Trial notes on an antibody Fv against a helical, acid-rich face of a PadR family regulator

The target is a PadR family transcriptional regulator from Eubacteriales, a bacterial protein whose sequence here may be one domain of a longer chain. The binder is an antibody Fv, a paired heavy-chain and light-chain variable domain. Residues are numbered sequentially along each chain as shown, not by an antibody scheme.

Target: MARGRSNFKMGTVEMIVLFLLQKQNLYGYQLTTLIKKQSNGNVIVTESTLYPTLYKLLKNGYISDREMPIGKRRIRVYYHLEDAGKDCLADLLEDYHEITVGIERILTSNLEFTEGKDESGD

The site is helical, and its chemistry is mixed. Target D87, D91, E94, D95 and E98 make one stretch strongly negative, yet A90 and L93 lie among them and offer only small or greasy surface. Further along, V101 sits near E104 and R105, so a binder meets a hydrophobic patch beside both charges. The problem is to answer the acids without wasting the greasy surface between them.

Starting design, heavy-chain then light-chain: VH: EVQLQQSGAELVRPGALVKLSCKASGFPQRNNYMHWVKQRPEQGLEWIGRIRRRKNKVIYDPKFQGKASITADTSSNTAYLQLSSLTSEDTAVYYCARVAIGPYFQGFDYWGQGTSVTVSS VL: DIQMTQSPASLSVSVGETVTITCRASENVFLLLAWYQQKQGKSPQLLVYAASKLADGVPSRFSGSGSGTQYSLKINSLQSEDFGNYYCQHDILFLPSTFGGGTKLEIK

Predicted complex (target, then binder):
């Protein structure tokens, strides 16, 4: 289902990950599971998409990671939202809001042209 | 606890300038909108504008272009509304209100107590 | 710029009655609409956001509904504390926000 939606969700994965980490520190499996569950299966982020995204967020200083031992031989990596990541999230949320409302206006409007008017530049 | 504390009442003469303040406490300050709203005696609410503090980005209602100037000082968690060239039409209560930046408009859930401005000759 | 037309301008009703206040937007506001109550001498208080979601602490006798350009606030079984002024507001972020003209709810 979500795989058939190809690239429609592209560009929102960073925003979704940062938004979830705003609530608490999470590890990779929790992120994929929460995204699928909370979207009622309509948004699926695979590990092959998630971990490159996490790497980019780490490199930019938007998140940090912490290894936590779980049992004898297992290590779980938790991710944490940093202050720079909170700023990035706010910017992404504002962009998402403006773009989605803008798209909805396009999808619900008729074509209208200003007759004889040409606004170029300032 | 979230609080918006506004500056005290102003009694000013026509043509003067006044600067009102709104100090926020009890929430993360950096990524919020701060809005200003005017209410004339026995009248409705009029939206003046908003500032996104971290970016110093302001949007005004066209009716207040040239009348109002909204600024913020992030170090003191304070937003300001400056009103210029005051006339009797500017006599009103002025409210600040805040909303966190989010995926959709969540309404103004926190309001200051209001500042009364009286313009009298 | 989006205009909000709120009706009625005033309403005189008795405790226990049910009232509906309406708000019409000049263009689609995509559920990005809030309702406020203001009692005399007080700051406005949020009742409803996102067209239909109750703010914390608001009694369930209040409800919001609508979509597109038409929105309503319904108050079931009015209480004496419900008299006052009511305002709708839209905010689609990249345009100036506007309030409706208000509705004065008075005791009959």
């Amino acid at each position: 289902m979500a795989r058939g939606r190809s690239n429609f969700k592209m560009g929102t994965v960073e925003m979704i990950v940062l938004f979830l980490l705003q609530k608490q520190n999470l590890y990779g499996y929790q992120l994929t599971t929460l995204i699928k569950k909370q979207s009622n299966g309509n948004v699926i982020v695979t590990e092959s998409t998630l971990y490159p995204t996490l790497y980019k967020l780490l490199k930019n200083g938007y998140i940090s990671d912490r290894e936590m031992p779980i049992g004898k031989r297992r290590i779980r990596v938790y991710y944490h939202l940093e202050d720079a990541g909170k700023d990035c999230l706010a910017d992404l949320l504002e962009d998402y809001h403006e773009i989605t409302v803008g798209i909805e206006r396009i999808l619900t409007s008729n074509l209208e042209f200003t007759e004889g008017k040409d606004e170029s530049g300032d | 606890e979230v609080q918006l504390q506004q500056s005290g009442a102003e009694l000013v003469r026509p043509g003067a300038l006044v600067k009102l303040s709104c100090k926020a406490s009890g929430f993360p300050q950096r990524n919020n909108y701060m809005h200003w709203v005017k209410q004339r005696p026995e009248q409705g609410l009029e939206w003046i504008g908003r500032i996104r503090r971290r970016k110093n980005k302001v949007i005004y209602d066209p009716k207040f272009q040239g009348k109002a100037s909204i600024t913020a000082d992030t170090s003191s968690n304070t937003a300001y509304l400056q009103l210029s060239s005051l006339t009797s039409e500017d006599t009103a209560v002025y409210y600040c209100a805040r909303v966190a930046i989010g995926p959709y408009f969540q309404g103004f859930d926190y309001w200051g107590q209001g500042t009364s401005v009286t313009v009298s000759s | 710029d989006i205009q909000m037309t709120q009706s009625p301008a005033s309403l005189s009703v008795s405790v226990g009655e049910t009232v509906t206040i309406t708000c019409r937007a000049s263009e689609n506001v995509f559920l990005l609409l809030a309702w406020y109550q203001q009692k005399q001498g007080k700051s406005p208080q949020l009742l409803v956001y996102a067209a239909s979601k109750l703010a914390d602490g608001v009694p369930s006798r209040f409800s919001g509904s609508g979509s597109g350009t038409q929105y309503s606030l319904k108050i079931n079984s009015l209480q004496s504390e419900d008299f006052g002024n009511y305002y709708c507001q839209h905010d689609i972020l990249f345009l100036p926000s506007t309030f409706g003209g208000g509705t004065k709810l008075e005791i009959k």

At the start, heavy-chain R30, R52, R54 and K55 form salt bridges with the acids, while I101 and P103 rest against A90 and L93. On the light-chain side, F30, I92, L93 and F94 cover the region from H97 to R105, and E27 pairs with R105. All structures and outcomes in these notes come from computation on modelled interfaces; nothing was measured at the bench. Each trial changes the incumbent, the best design so far, and is compared with it.

The first trial makes one substitution, L to I at light-chain position 93. Think of it as a predicted upgrade to binding, and it becomes the incumbent. Position 93 is in the third light-chain loop, where leucine packs against target H97 and E98. Isoleucine touches the same two residues. The two side chains are equally greasy and differ only in where they branch, so the listed contacts do not explain the gain.

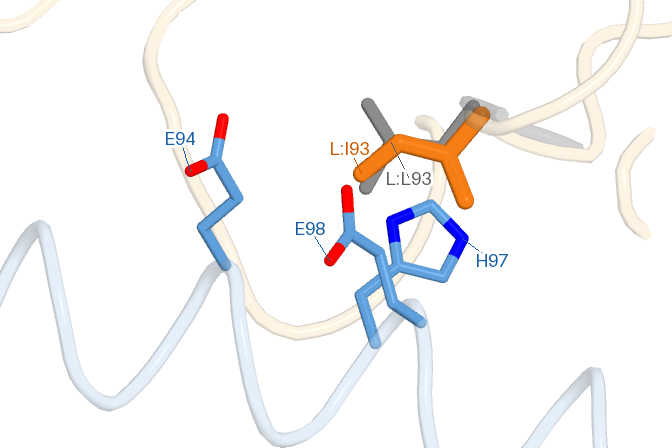
Light-chain L93I, with the old side chain in gray, the new one in orange and target residues E94, H97 and E98 in blue. These views use one predicted model apiece and draw its polar contacts as dashes; the text follows the consensus of the predictions, so the two can differ.

The next trial pairs R to T at heavy-chain position 30 with K to R at heavy-chain position 55. The variant is built from the incumbent and is predicted to be by far the weaker binder, so the incumbent stays. Before the change, R30 packs on target D87 and forms a salt bridge with it, and K55 pairs with D91. The model gives no dependable placement for the variant, so its new contacts cannot be read. Threonine gives up a positive charge facing D87, which may contribute, but the two substitutions are not separated.

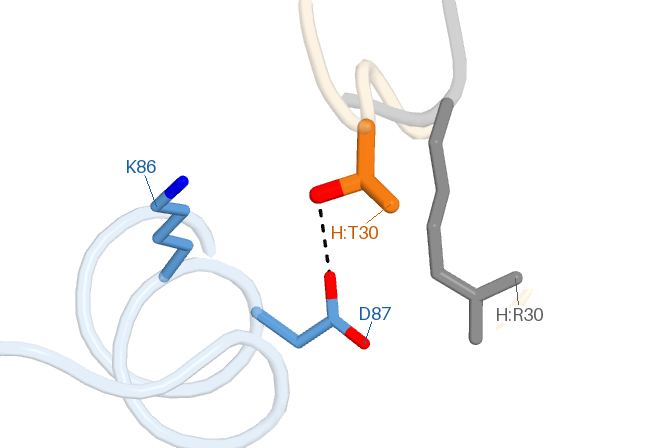
Heavy-chain R30T, shown with target residues K86 and D87.

Trial three combines P to S at heavy-chain position 28 with G to L at heavy-chain position 102. Assessed together, they are predicted to outperform the incumbent, and they are carried forward. Position 28 has no steady target contact before or after. Position 102, in the third heavy-chain loop, changes more: glycine hardly meets L93 and H97, while leucine packs on K86, L89 and A90. Nearby, K55 adds a salt bridge with E94 and the P103 backbone hydrogen-bonds to Q22, though K57 loses its salt bridge with E98. The likely benefit is greasy side chain where glycine had none, although P28S came along with it.

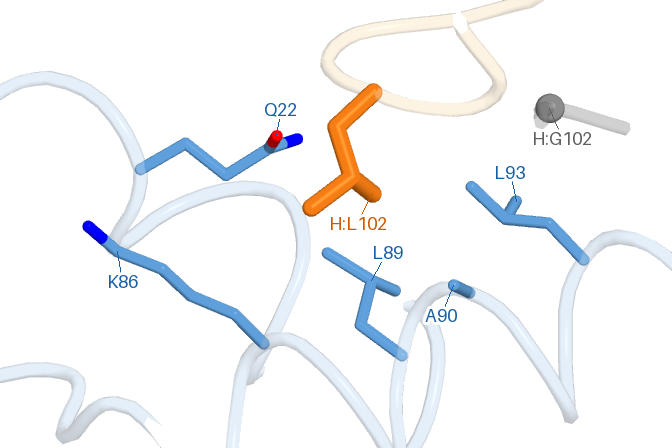
Heavy-chain G102L, with the old binder laid onto the new pose and target residues Q22, K86, L89, A90 and L93 drawn.

Trial four makes four substitutions: heavy-chain R to Y at position 52, I to V at 101 and F to M at 105, and light-chain F to D at 30. Adding them should make binding much weaker, by prediction, and the incumbent is kept. R52 had salt bridges with D91 and E94; tyrosine keeps only a hydrogen bond and packing at E94. V101 and M105 both lose contact with L93. Light-chain F30 had packed on V101, E104 and R105, whereas aspartate sits close to E104. Lost positive charge in one place and like charges in another plausibly both hurt, but their shares are unknown.

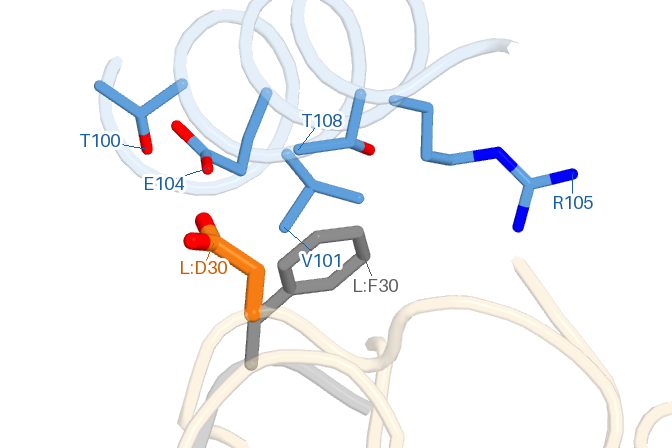
Light-chain F30D, shown with target residues T100, V101, E104, R105 and T108.

Trial five changes only the heavy chain: N to R at position 31, Y to R at 33, L to I at 102 and F to H at 105. Swap these in and the binder is predicted to end up far weaker; the incumbent remains. The new charges do find partners. R31 forms salt bridges with D83 and D87, and R33 forms one with E94. I102 still packs on L89 and A90 and adds Q22. However, R31 no longer packs on A90, H105 keeps H97 but loses L93 and E94, and K55 trades D91 and E94 for D95. Extra salt bridges evidently do not guarantee a better prediction, perhaps because greasy contact is lost in exchange.

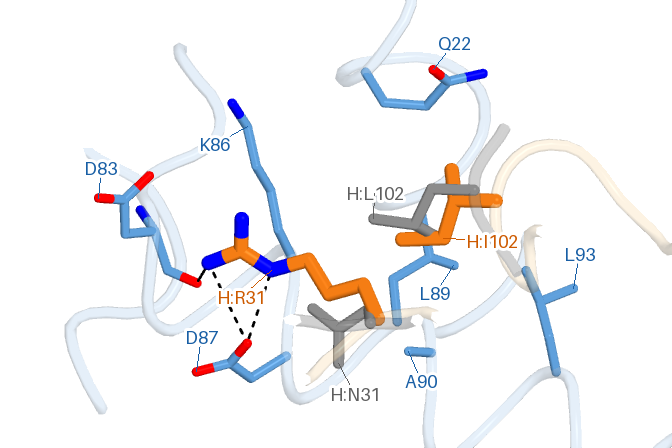
Heavy-chain L102I and N31R, shown with target residues Q22, D83, K86, D87, L89, A90 and L93.

Trial six pairs K to R at heavy-chain position 55 with I to T at light-chain position 92. The predicted change in binding is none to speak of, and the incumbent is not replaced. K55 already pairs with D91 and E94; arginine keeps both, adds D95 and packs on D91. Light-chain position 92 has no steady target contact with either residue. Heavy-chain I101 loses its packing on L93, which may offset the arginine's wider reach.

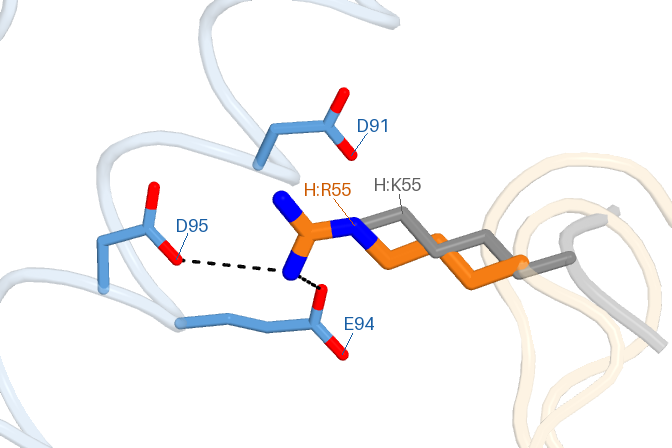
Heavy-chain K55R, shown with target residues D91, E94 and D95.

Trial seven is again all heavy-chain: R to T at position 30, N to T at 31, K to R at 55 and P to T at 103. Think of the set as a predicted upgrade to binding; it becomes the incumbent. T30 replaces a salt bridge with D87 by a hydrogen bond. T31 keeps the packing on A90 but gives up its hydrogen bond to D87. R55 again reaches D91, E94 and D95, and T103 loses the backbone hydrogen bond to Q22. R52 now also packs on A90, and R54 on D91. R30T and K55R did badly as a pair earlier, so their effect seems to depend on what surrounds them, and no single member of this set can claim the gain.

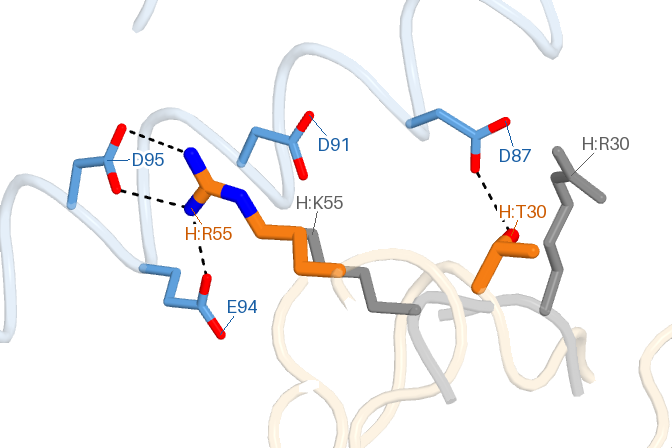
Heavy-chain K55R and R30T, shown with target residues D87, D91, E94 and D95.

Trial eight takes heavy-chain R to S at position 54, K to G at 57 and L to V at 102, with light-chain F to V at 30. The variant, built from the incumbent, is predicted to be much the weaker binder and is set aside. R54 had salt bridges with D87 and D91, and K57 with E94 and E98; serine and glycine make no steady contact with the target. V102 keeps L89 and A90 but loses K86, and light-chain V30 loses T108. Removing two positive charges from an acidic surface is the most obvious cost, though the set is not resolved.

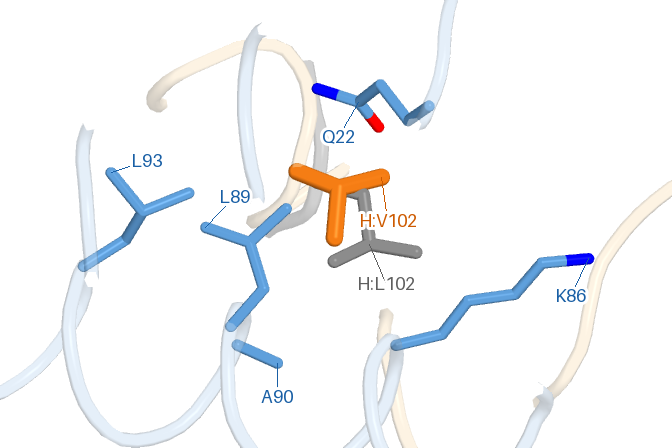
Heavy-chain L102V, shown with target residues Q22, K86, L89, A90 and L93.

Trial nine is a single substitution, F to K at light-chain position 94. Assessed alone, it is predicted to underperform the incumbent, which stays. Phenylalanine packs on E98, V101, G102 and R105; lysine keeps only E98. Lysine's charge could suit E98, but it is a poor replacement for a broad aromatic ring against V101, and it brings a second positive charge towards R105.

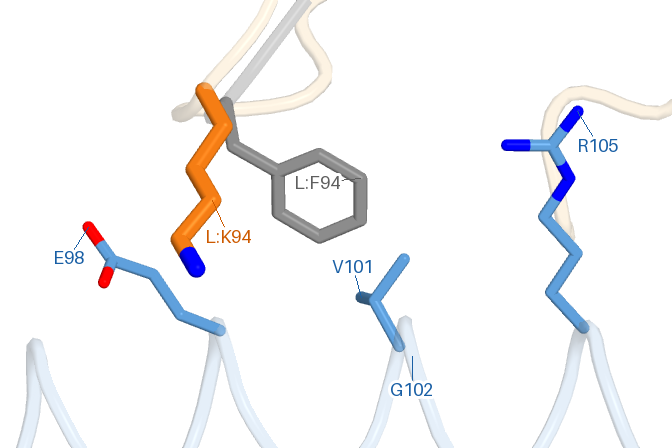
Light-chain F94K, shown with target residues E98, V101, G102 and R105.

Trial ten is also single: T to D at heavy-chain position 30. Adding it should make binding much weaker, by prediction, and the incumbent holds. T30 had a hydrogen bond to D87. Aspartate loses it and scarcely meets K86, while the whole pose shifts and R54 drops its salt bridge with D87. Placing a negative side chain near D87 probably causes repulsion.

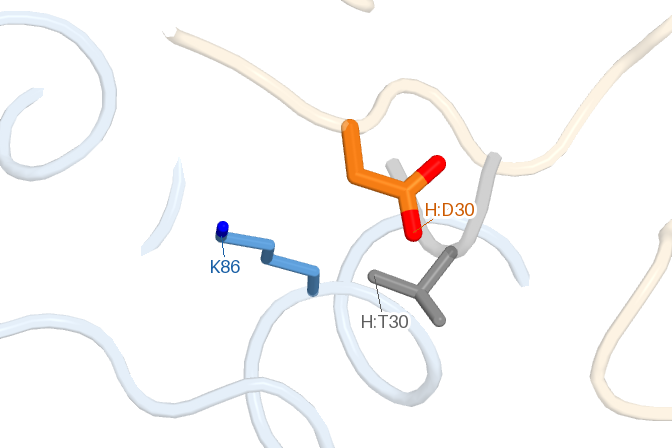
Heavy-chain T30D, with the old binder laid onto the new pose and target residue K86 drawn.

Trial eleven combines heavy-chain R to V at position 52, R to W at 55 and F to Y at 105 with light-chain I to S at 92. Swap them in and the binder is predicted to end up far weaker; the incumbent is unchanged. The two arginines had spanned D91, E94 and D95, and F105 had packed on L93, E94 and H97. The variant's placement is too uncertain for its contacts to be read. Losing two positive charges beside the acids is a reasonable suspect, but not an isolated one.

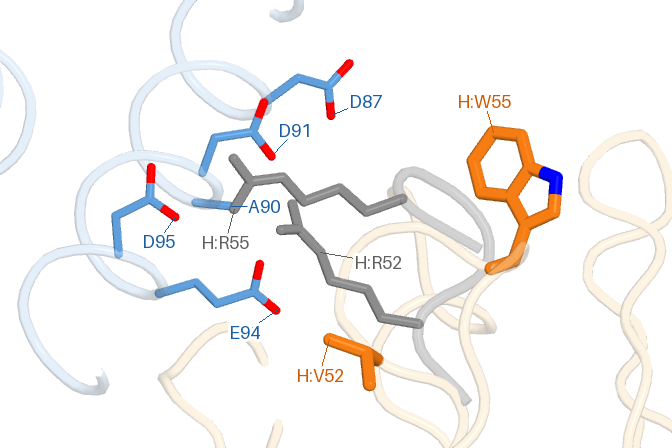
Heavy-chain R55W and R52V, with the variant laid onto the earlier design's pose and target residues D87, A90, D91, E94 and D95 drawn.

Trial twelve puts R for T at heavy-chain position 31 and W for L at heavy-chain position 102. The predicted change in binding is a large decrease, and the incumbent stays. R31 gains a salt bridge with D87 and still packs on A90. W102, by contrast, loses K86, L89 and A90 and only grazes F19, Q22 and L93. Tryptophan may simply be too bulky for the space leucine fills.

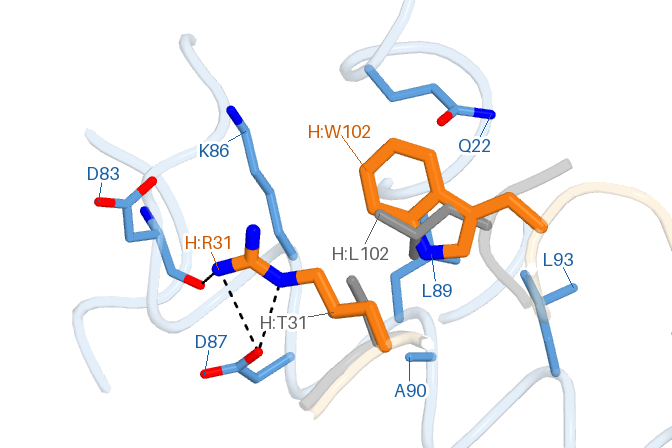
Heavy-chain L102W and T31R, shown with target residues Q22, D83, K86, D87, L89, A90 and L93.

Trial thirteen tests T to S at heavy-chain position 31 by itself. Think of it as a large predicted downgrade to binding; it is not carried forward. Threonine packs on A90, and serine makes no steady contact. The pose shifts, T30 loses its hydrogen bond to D87, and R54 loses D91. Serine lacks threonine's methyl group, so the loss of a small greasy contact is a plausible trigger, though a surprisingly large effect for so small a change.

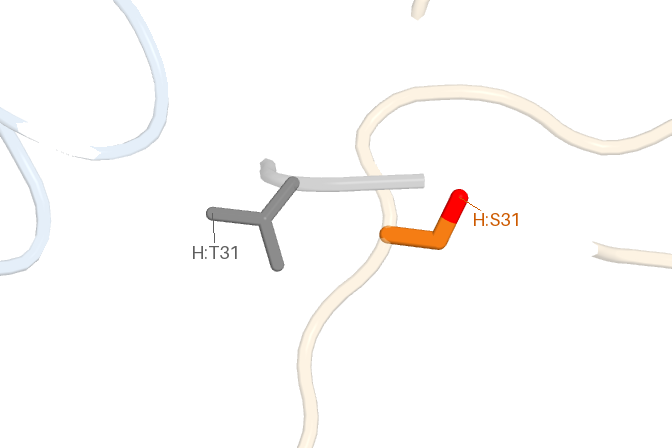
Heavy-chain T31S, with the old binder laid onto the new pose and no target residue close enough to be drawn.

Trial fourteen changes E to Q at light-chain position 27. Toward the target, the variant is predicted to be neither stronger nor weaker, and the incumbent is retained. Glutamate forms a salt bridge with R105; glutamine, uncharged but similar in size, forms a hydrogen bond to the same residue. That retained polar contact may be enough here.

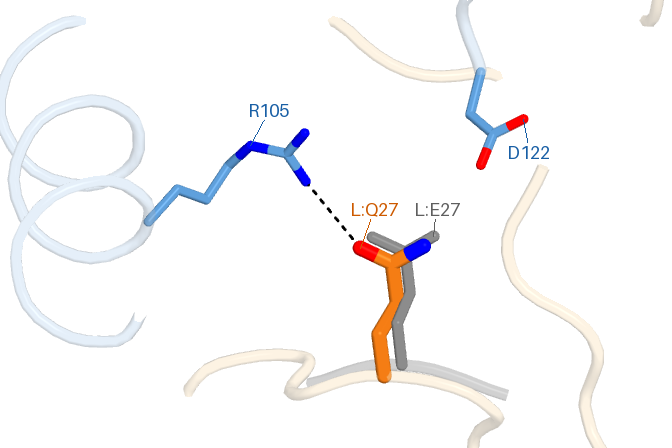
Light-chain E27Q, shown with target residues R105 and D122.

Trial fifteen makes four heavy-chain substitutions: Y to H at position 33, R to Y at 55, L to F at 102 and F to A at 105. Assessed together, they are predicted to fall far short of the incumbent. H33 keeps its hydrogen bond to E94, but Y55 loses every acid R55 had reached. F102 keeps A90 but not K86 or L89, and A105 makes no steady contact. The pose shifts as well. Lost charge and lost aromatic surface both fit the result, without showing which matters more.

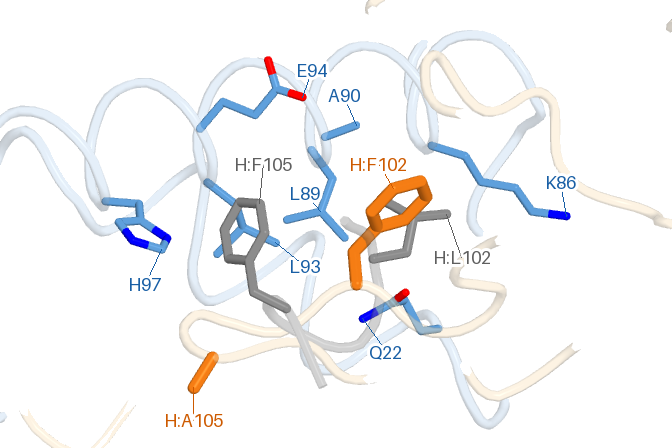
Heavy-chain L102F and F105A, shown with target residues Q22, K86, L89, A90, L93, E94 and H97.

The overall best is therefore the incumbent from trial seven, predicted to bind far better than the starting design. It carries heavy-chain S28, T30, T31, R55, L102 and T103, and light-chain I93.

Final design, heavy-chain then light-chain: VH: EVQLQQSGAELVRPGALVKLSCKASGFSQTTNYMHWVKQRPEQGLEWIGRIRRRRNKVIYDPKFQGKASITADTSSNTAYLQLSSLTSEDTAVYYCARVAILTYFQGFDYWGQGTSVTVSS VL: DIQMTQSPASLSVSVGETVTITCRASENVFLLLAWYQQKQGKSPQLLVYAASKLADGVPSRFSGSGSGTQYSLKINSLQSEDFGNYYCQHDIIFLPSTFGGGTKLEIK

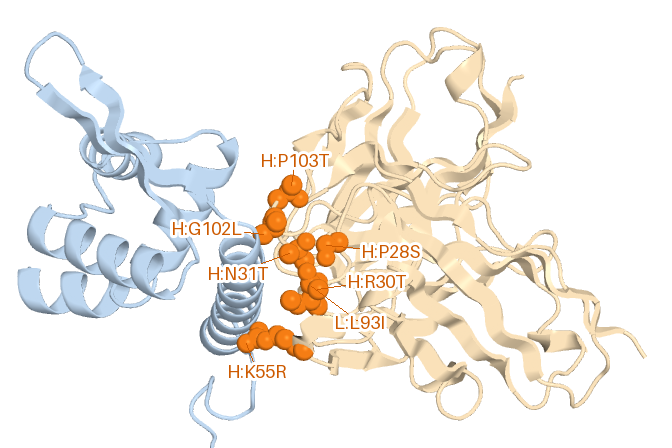
The whole final complex, with the target in pale blue, the binder in pale orange and the side chains that differ from the start as orange spheres.

What this target wants, as far as the predictions go, is positive charge over its acids and well-fitted greasy surface between them. They favor arginine at heavy-chain 52 and 54 and lysine at 57, facing D87, D91, E94 and E98; uncharged replacements appear only in sets that fare much worse. At 55, arginine and lysine both serve, while tryptophan and tyrosine appear only in failing sets. At 30, a short polar threonine works in the final setting, and aspartate is clearly disfavored. At 31, threonine is favored over serine, and arginine does poorly in both sets that include it, despite its salt bridges.

For the greasy contacts, the predictions favor leucine at heavy-chain 102, against L89 and A90, and phenylalanine at 105, against L93 and H97. The alternatives tried at both positions fail, but always in company, so the preference is likely rather than proven. On the light chain, phenylalanine at 94 is better supported, since lysine there was tested alone. Phenylalanine at 30 is a sensible choice with weaker evidence, isoleucine at 93 has a modelled edge that its contacts do not explain, and position 27 accepts glutamate or glutamine facing R105. Above all, avoid negative charge near D87, and do not assume that an added salt bridge repays lost packing.